# Side-chain swaps in a minibinder against a lipoyl-binding domain protein

The target is a lipoyl-binding domain-containing protein from unclassified Lentisphaerota.

Target sequence: MIECPSGLSYSHEHMWAKATPKTKVAEVGISHDLTEELEEVLSIDLPMEGDELDMDTLCIHLHLESGDVRHLRSPLSGRVLEINREVLDSPTLLHLDPYKHWLYKMEYDEPEELDLLMDHTQYSRYLDNL

Starting binder sequence: RFSRFPESPEYLIEQIESLYRFVQFFGLPSPEAIQKYQQAREMYEQGRLTAESAREFQRFFKELIRRRRQ

The predicted pose of the binder on its target:
Amino acid sequence: MIECPSGLSYSHEHMWAKATPKTKVAEVGISHDLTEELEEVLSIDLPMEGDELDMDTLCIHLHLESGDVRHLRSPLSGRVLEINREVLDSPTLLHLDPYKHWLYKMEYDEPEELDLLMDHTQYSRYLDNL
Amino acid sequence: RFSRFPESPEYLIEQIESLYRFVQFFGLPSPEAIQKYQQAREMYEQGRLTAESAREFQRFFKELIRRRRQ
Repeated sequence: MIECPSGLSYSHEHMWAKATPKTKVAEVGISHDLTEELEEVLSIDLPMEGDELDMDTLCIHLHLESGDVRHLRSPLSGRVLEINREVLDSPTLLHLDPYKHWLYKMEYDEPEELDLLMDHTQYSRYLDNL
Repeated sequence: RFSRFPESPEYLIEQIESLYRFVQFFGLPSPEAIQKYQQAREMYEQGRLTAESAREFQRFFKELIRRRRQ
């Protein structure tokens, strides 16, 4: 069992956000626990830079080896600043080190939404109760 | 302003259920939360669940989570 890193915020749908309150910028990725549920990811559809996202709105598709699609929702509201083209080119990076390879960066505009996310201790307890 | 990800009613009700279970994780289910989830379920079964109405249910459960964390 891989411990979820401290310093990240986690959603109940297994997304993480690394938020910097001073700049209101967050990196967004998937947790290790999500990668254990996934088949091999063959391709990824990400939002576009400049897109405005609402919390819990669908923004990512992971296209799996079976032909199934996993749908992911943004953990925060805001504007997409940058997408990770390295992960687009090599989706296996998500399976290798999901906490190193963010999917997109965003400027979040509703900082109170962080109160709806879990710290690593809460997320560990959440995982134990699934 | 693009969305390549249309939200079917099936996907909307699955997300609402997931959020409802997350509310229960933070505490014992309340009659209010149970009734609200049942309303969402009924709208889905009657073919009335839309993205707009789903957002209303999402907003309700998020507010419950916020209140329980204060």

All structures and binding effects described here are computed predictions, not laboratory measurements.

## Candidate 1: L19Y, F25W and I65D

In the starting binder, our first reference, Leu19 and Phe25 of helix 1 touch the target's His12 and its Arg125, Tyr126 and Asn129, respectively. Ile65 of helix 3 meets target Leu116. What is the expected binding outcome of L19Y, F25W and I65D?

Result: Probably much diminished binding. No reliable bound arrangement emerges. Placing a charge against Leu116 may be costly, but the swaps' effects cannot be separated.

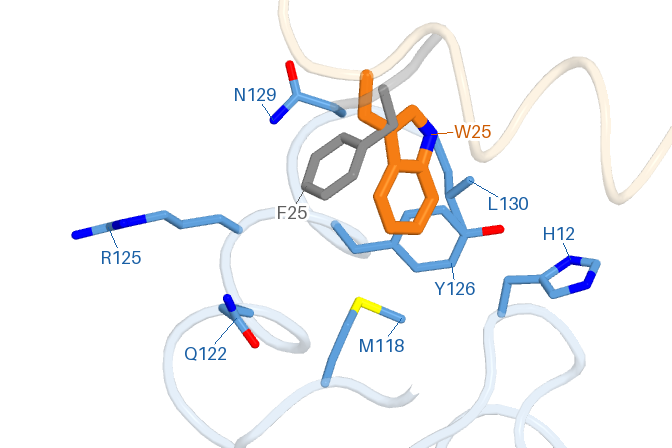
F25W overlaid on the reference pose, with the old side chain gray, the new one orange, and target residues including Arg125, Tyr126 and Asn129 blue. In every panel, a dashed line is a polar contact in that particular model; the description keeps to bonds found in a majority of the models.

## Candidate 2: F22L

Binder Phe22, in helix 1, rests against target His12, Met118 and Tyr126. Will F22L let the modelled binder engage the target more strongly?

Result: No, it is predicted to engage less strongly, and its placement becomes uncertain. Leucine is also hydrophobic, so this patch probably needs the ring's size or flat face.

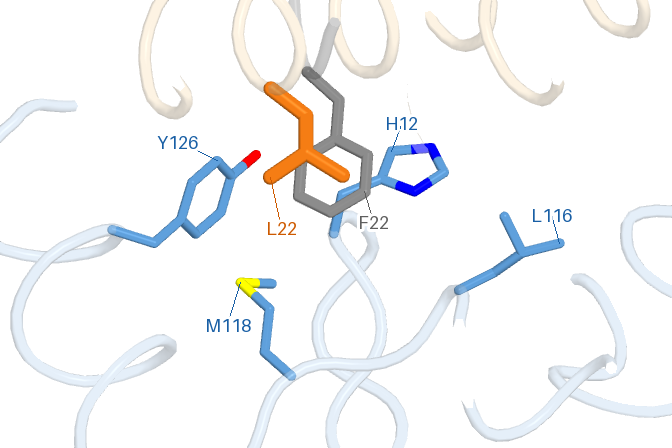
F22L beside target His12, Leu116, Met118 and Tyr126.

## Candidate 3: Y11F, F22L and K62S

Binder Tyr11, in helix 1, touches target Leu58 and hydrogen-bonds to His71 and Arg73. Binder Lys62, in helix 3, touches target Met55 and Leu116 and forms a salt bridge with Asp56. Could Y11F and K62S, together with F22L, give a tighter predicted hold?

Result: No, a much looser hold is expected. The complex has no dependable geometry. Removing a hydroxyl and a charge plausibly compounds the cost of F22L.

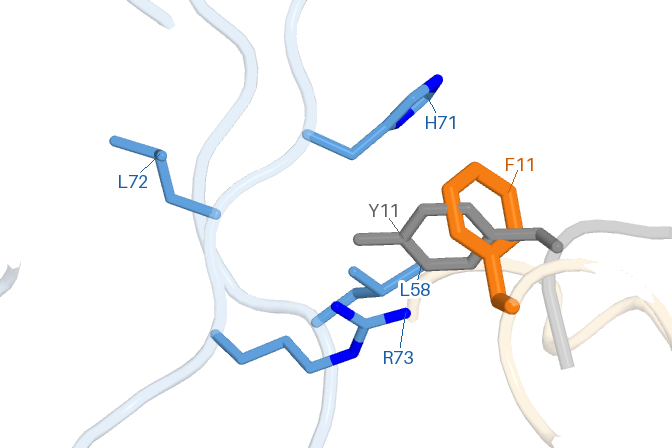
Y11F near target Leu58, His71, Leu72 and Arg73.

## Candidate 4: E7F

Glu7, in the binder's opening loop, forms a salt bridge with target Arg73. Does the E7F variant gain or lose predicted affinity?

Result: It loses predicted affinity and cannot be placed reliably. Phenylalanine offers no charge to pair with the arginine, which likely matters.

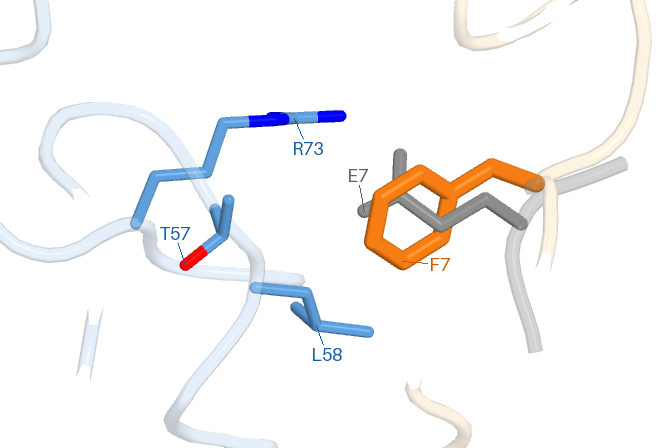
E7F near target Thr57, Leu58 and Arg73.

## Candidate 5: L19A, F22L and R69A

Binder Leu19 and Phe22 both touch target His12. Arg69, in binder helix 3, hydrogen-bonds to target Gln122 and the backbone of Asp115 and Leu117. If we introduce L19A, F22L and R69A, does computed binding go down?

Result: Yes, computed binding drops, and the docking is unresolved. F22L does this alone, so we learn little about the alanines.

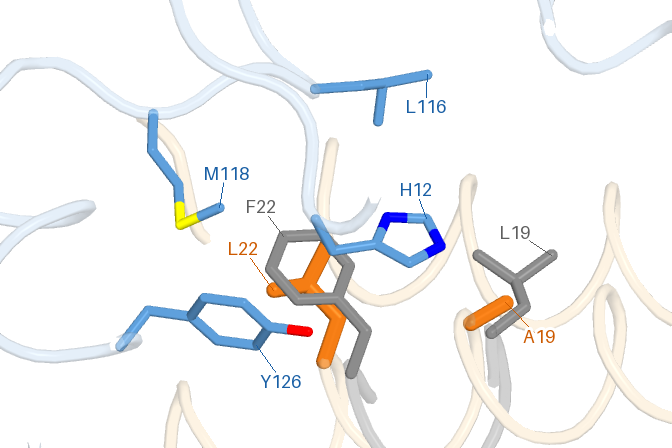
F22L and L19A with target His12, Leu116, Met118 and Tyr126.

## Candidate 6: Q15G

Binder Gln15, in helix 1, lies against target Arg73. Is it true that Q15G would leave predicted binding unaffected?

Result: No, predicted binding rises greatly, and this becomes the reference. Gly15 only grazes target Glu13 and Arg73, but contacts appear elsewhere. Binder Phe5 reaches target Pro47, while binder Ser18 and Gln58 hydrogen-bond to target Glu13 and the Asp56 backbone, respectively. Binder Arg69 loses some contact with target Asp115. Although glycine usually destabilizes helices, removing the side chain here may let the surfaces settle together.

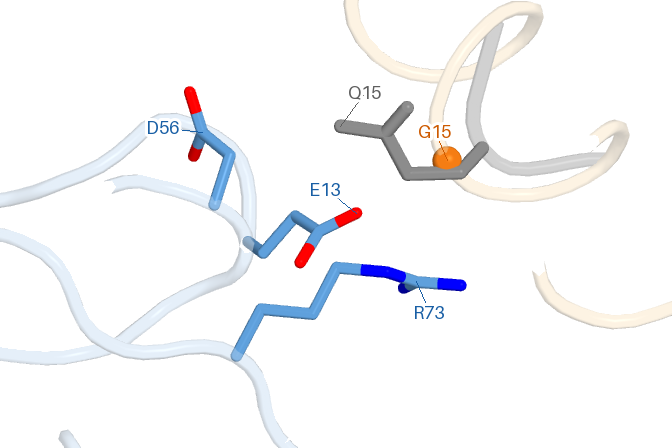
Q15G facing target Glu13, Asp56 and Arg73.

## Candidate 7: P6V, R55I and R66E

Pro6 in the binder's loop and Arg55 in helix 3 brush target Leu58 and Thr57, respectively. Binder Arg66 leans on target Leu116. What is the expected binding outcome of P6V, R55I and R66E?

Result: Probably much diminished binding. Val6 stays marginal, Ile55 makes no lasting contact, and Glu66 scarcely reaches Leu116. Repulsion between Glu66 and target Glu112, Glu113 and Asp115 is one possible cause, and losing proline's rigidity is another.

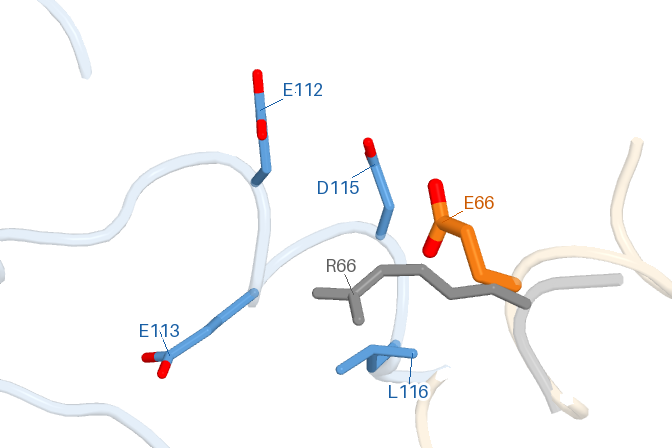
R66E near target Glu112, Glu113, Asp115 and Leu116.

## Candidate 8: F2N

Phe2, in the binder's opening loop, has no consistent target partner. Will F2N let the modelled binder engage more strongly?

Result: No, about as strongly in the prediction, so the reference stays. Asn2 hydrogen-bonds to target Asp51, while binder Phe5 loses target Pro47. A peripheral hydrogen bond may earn little because water competes for it.

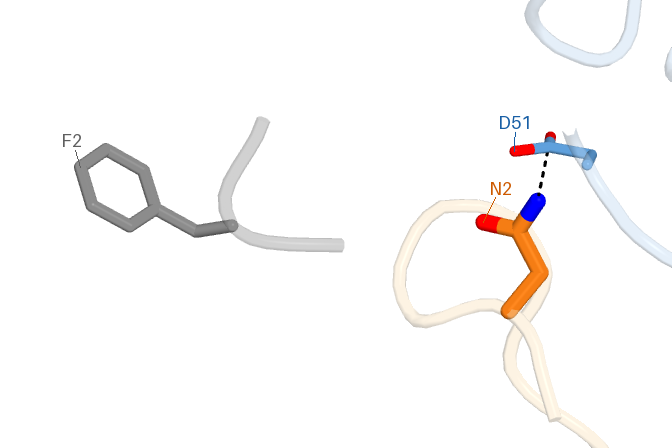
F2N beside target Asp51, with the old binder overlaid on the new pose.

## Candidate 9: K62N

Besides pairing with target Asp56, binder Lys62 touches target Met55 and Leu116 and hydrogen-bonds to the Met55 backbone. Could K62N give a tighter predicted hold?

Result: No, a looser hold is expected. Asn62 hydrogen-bonds to Asp56 and still meets Leu116, but the salt bridge and Met55 contacts disappear. Asparagine may be too small to span this site.

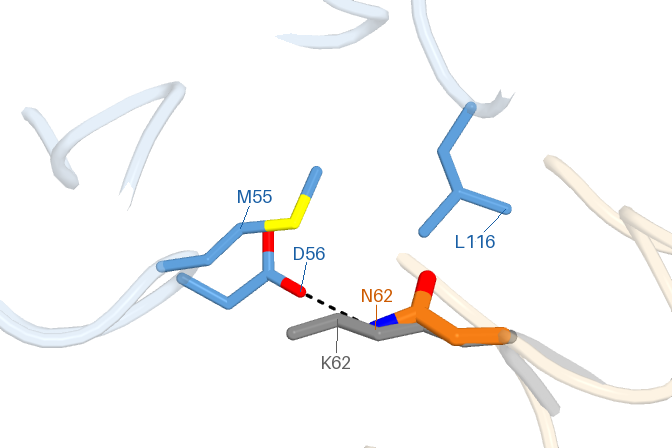
K62N with target Met55, Asp56 and Leu116.

## Candidate 10: R4K, L19S and F22Q

Arg4, in the binder's loop, pairs with target Asp51, touches Met48 and hydrogen-bonds to the Leu46 backbone. Binder Leu19 and Phe22 cover target His12. Does combining R4K, L19S and F22Q gain or lose predicted affinity?

Result: It loses a great deal of predicted affinity. Lys4 keeps only the backbone bond, Ser19 leaves His12, and Gln22 loses target Met118 and Tyr126. Binder Ser18 also loses its bonds to target His12 and Glu13. Making this hydrophobic helix face polar is a likely cause, though no swap is isolated.

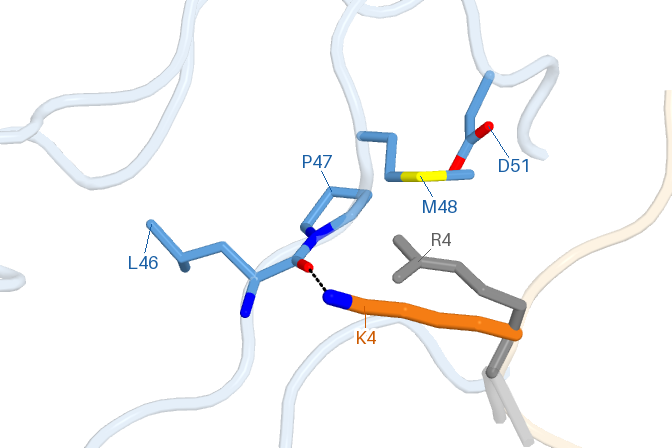
R4K near target Leu46, Pro47, Met48 and Asp51.

## Candidate 11: R4M

The reference retains Arg4 and its contacts with target Leu46, Met48 and Asp51. If we introduce R4M, does computed binding go down?

Result: No, computed binding holds steady, and the reference stays. Met4 has no persistent contact, while binder Arg66 gains a hydrogen bond to the target's Glu112 backbone. Arg4 appears dispensable despite its salt bridge.

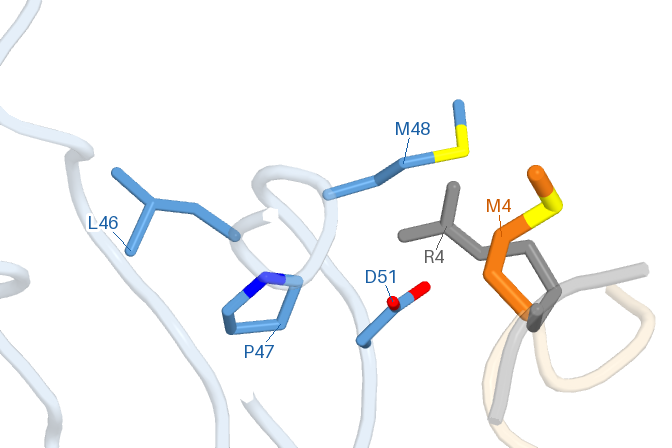
R4M near target Leu46, Pro47, Met48 and Asp51.

## Candidate 12: G15L

Binder Gly15 sits just within reach of target Glu13 and Arg73. Is it true that G15L would leave predicted binding unaffected?

Result: No, predicted binding drops sharply. Leu15 presses against target Asp56 and Arg73, while binder Arg4 and Phe5 lose contacts around target Leu46 and Pro47. Polar glutamine and nonpolar leucine both trail glycine, suggesting that bulk itself is the problem.

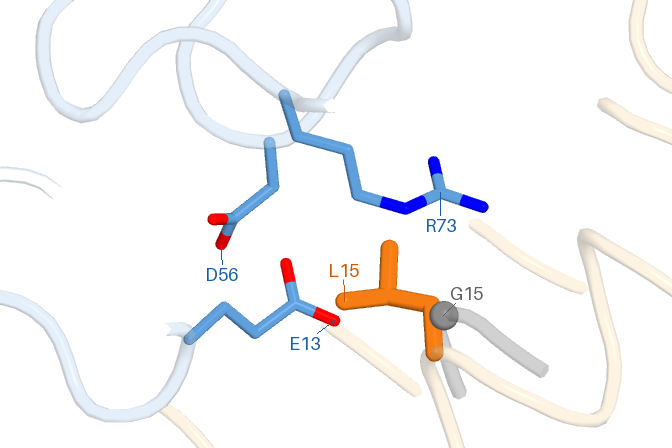
G15L facing target Glu13, Asp56 and Arg73.

## Candidate 13: Y11Q, Q58R and K62H

Binder Tyr11 hydrogen-bonds to target His71 and, through its own backbone, Arg73. In binder helix 3, Gln58 bonds to the target's Asp56 backbone, and Lys62 spans target Met55, Asp56 and Leu116. What is the expected binding outcome of Y11Q, Q58R and K62H?

Result: Probably improved binding, and all three swaps enter the reference. Gln11 keeps both hydrogen bonds and touches target Leu58. Arg58 lies against Asp56, while His62 hydrogen-bonds to it and retains Met55 and Leu116. Histidine may fill the site better than asparagine, with Arg58 replacing the lost positive charge, but no single swap can take the credit.

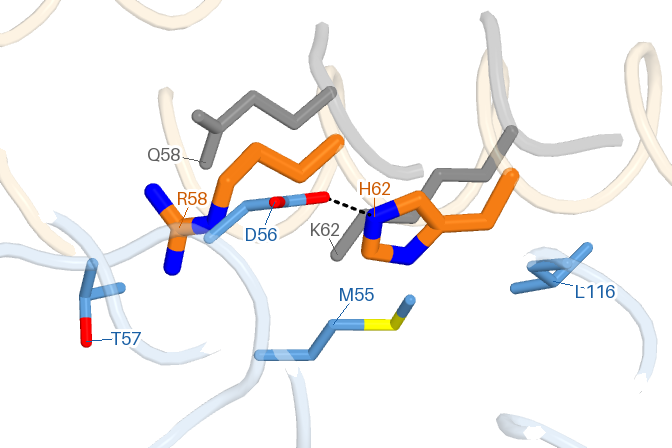
K62H and Q58R with target Met55, Asp56, Thr57 and Leu116.

## Candidate 14: F5L, F22Y and R69F

Phe5, in the binder's loop, nestles between target segments Asp45 to Pro47 and Leu58 to His61. Binder Phe22 meets target His12, Met118 and Tyr126, and binder Arg69 bonds to target Asp115, Leu117 and Gln122. Will F5L, F22Y and R69F let the modelled binder engage more strongly?

Result: No, less strongly in the prediction. Leu5 disengages and Phe69 loses arginine's hydrogen bonds. Tyr22 keeps the ring's contacts and adds a bond to the target's Leu116 backbone, so the other swaps are likelier causes.

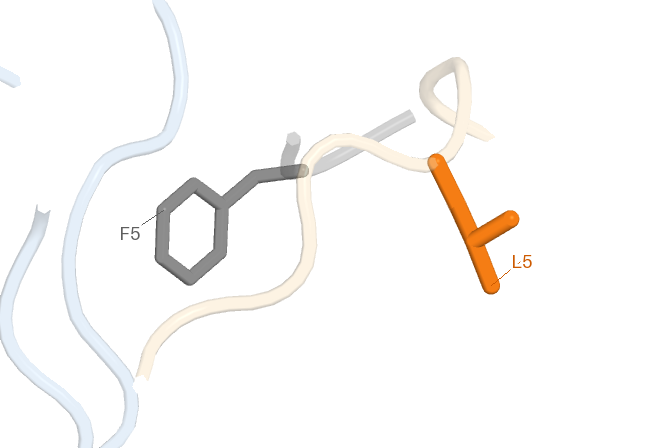
F5L with the old binder overlaid on the new pose and no target residue near enough to draw.

## Candidate 15: E7W

Binder Glu7 pairs with target Arg73 and now also touches target Leu58, hydrogen-bonding to its backbone. Could E7W give a tighter predicted hold?

Result: No, a looser hold is expected. Trp7 finds no stable partner, and a new salt bridge from binder Glu14 to Arg73 apparently fails to compensate. As with E7F, an aromatic ring seems a poor substitute for the carboxylate.

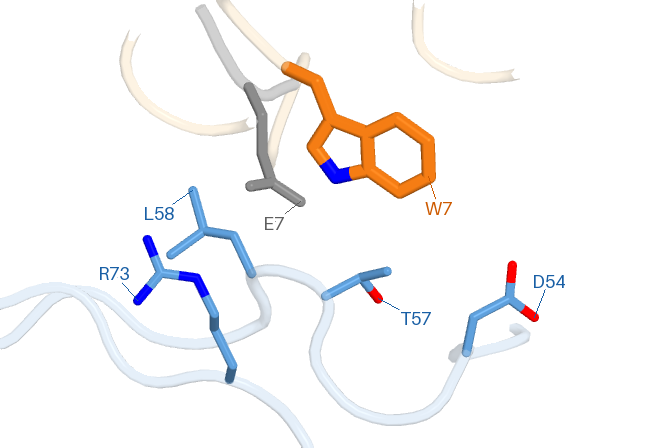
E7W near target Asp54, Thr57, Leu58 and Arg73.

## Candidate 16: L19Y

Binder Leu19 sits against target His12 and Asp56. Does L19Y alone gain or lose predicted affinity?

Result: It loses predicted affinity. Tyr19 keeps both partners, but binder Arg58 loses Asp56. The larger ring may crowd that neighboring contact.

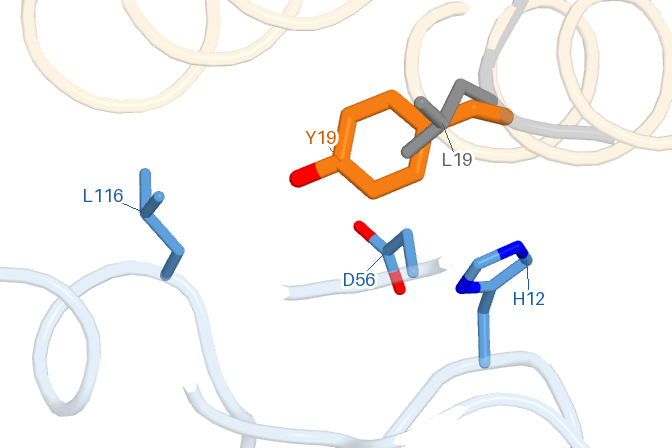
L19Y beside target His12, Asp56 and Leu116.

## Candidate 17: F5Y, R66S and R69N

Binder Phe5 occupies the site around target Leu46 and Cys59. Binder Arg66 touches target Leu116, and Arg69 bonds to target Asp115, Leu117 and Gln122. If we introduce F5Y, R66S and R69N, does computed binding go down?

Result: No, computed binding holds steady, and the reference stays. Tyr5 keeps most of the ring's contacts and hydrogen-bonds to the Leu46 backbone, while Ser66 and Asn69 hardly reach the target. Either the arginines contribute little or tyrosine offsets their loss.

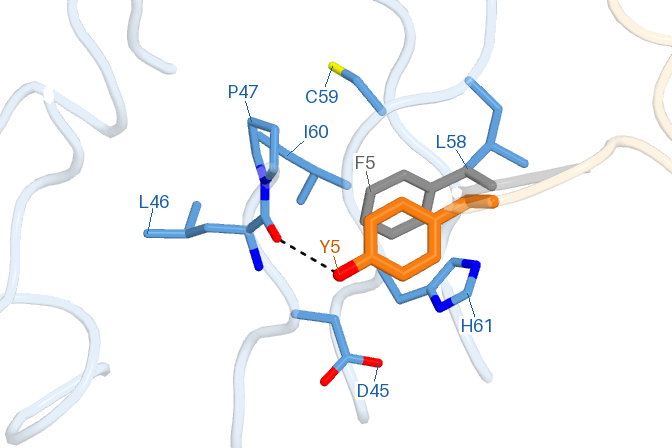
F5Y among target residues including Asp45, Leu46, Leu58, Cys59 and His61.

## What this target wants from a binder

The best design is candidate 13, carrying Y11Q, Q15G, Q58R and K62H. Its predicted binding is far better than the starting binder's, and its interface is modelled with confidence.

Final binder sequence: RFSRFPESPEQLIEGIESLYRFVQFFGLPSPEAIQKYQQAREMYEQGRLTAESAREFRRFFHELIRRRRQ

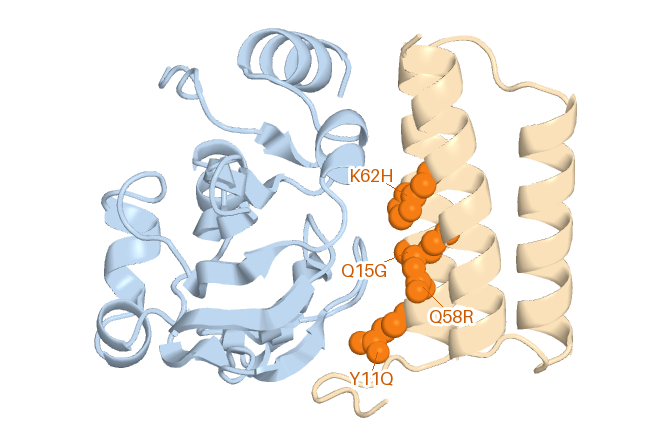
The final complex, with the target pale blue, the binder pale orange and side chains that differ from the start as orange spheres.

In the binder's opening loop, the predictions favor glutamate at position 7, facing target Arg73, and probably an aromatic ring at 5, beside target Leu46 and Cys59. Positions 2 and 4 appear tolerant.

Along helix 1, they favor glycine at 15, the clearest single gain, with leucine at 19 against target His12 and an aromatic ring at 22 against target His12, Met118 and Tyr126. Gln11 is favored as a set with Arg58 and His62 of helix 3, which both meet target Asp56.

The predictions argue against bulk at 15, aromatics at 7, tyrosine at 19, leucine at 22 and asparagine at 62. Acidic side chains at 65 or 66 and a polar pair at 19 and 22 also look unfavorable, though that evidence comes only from combined swaps.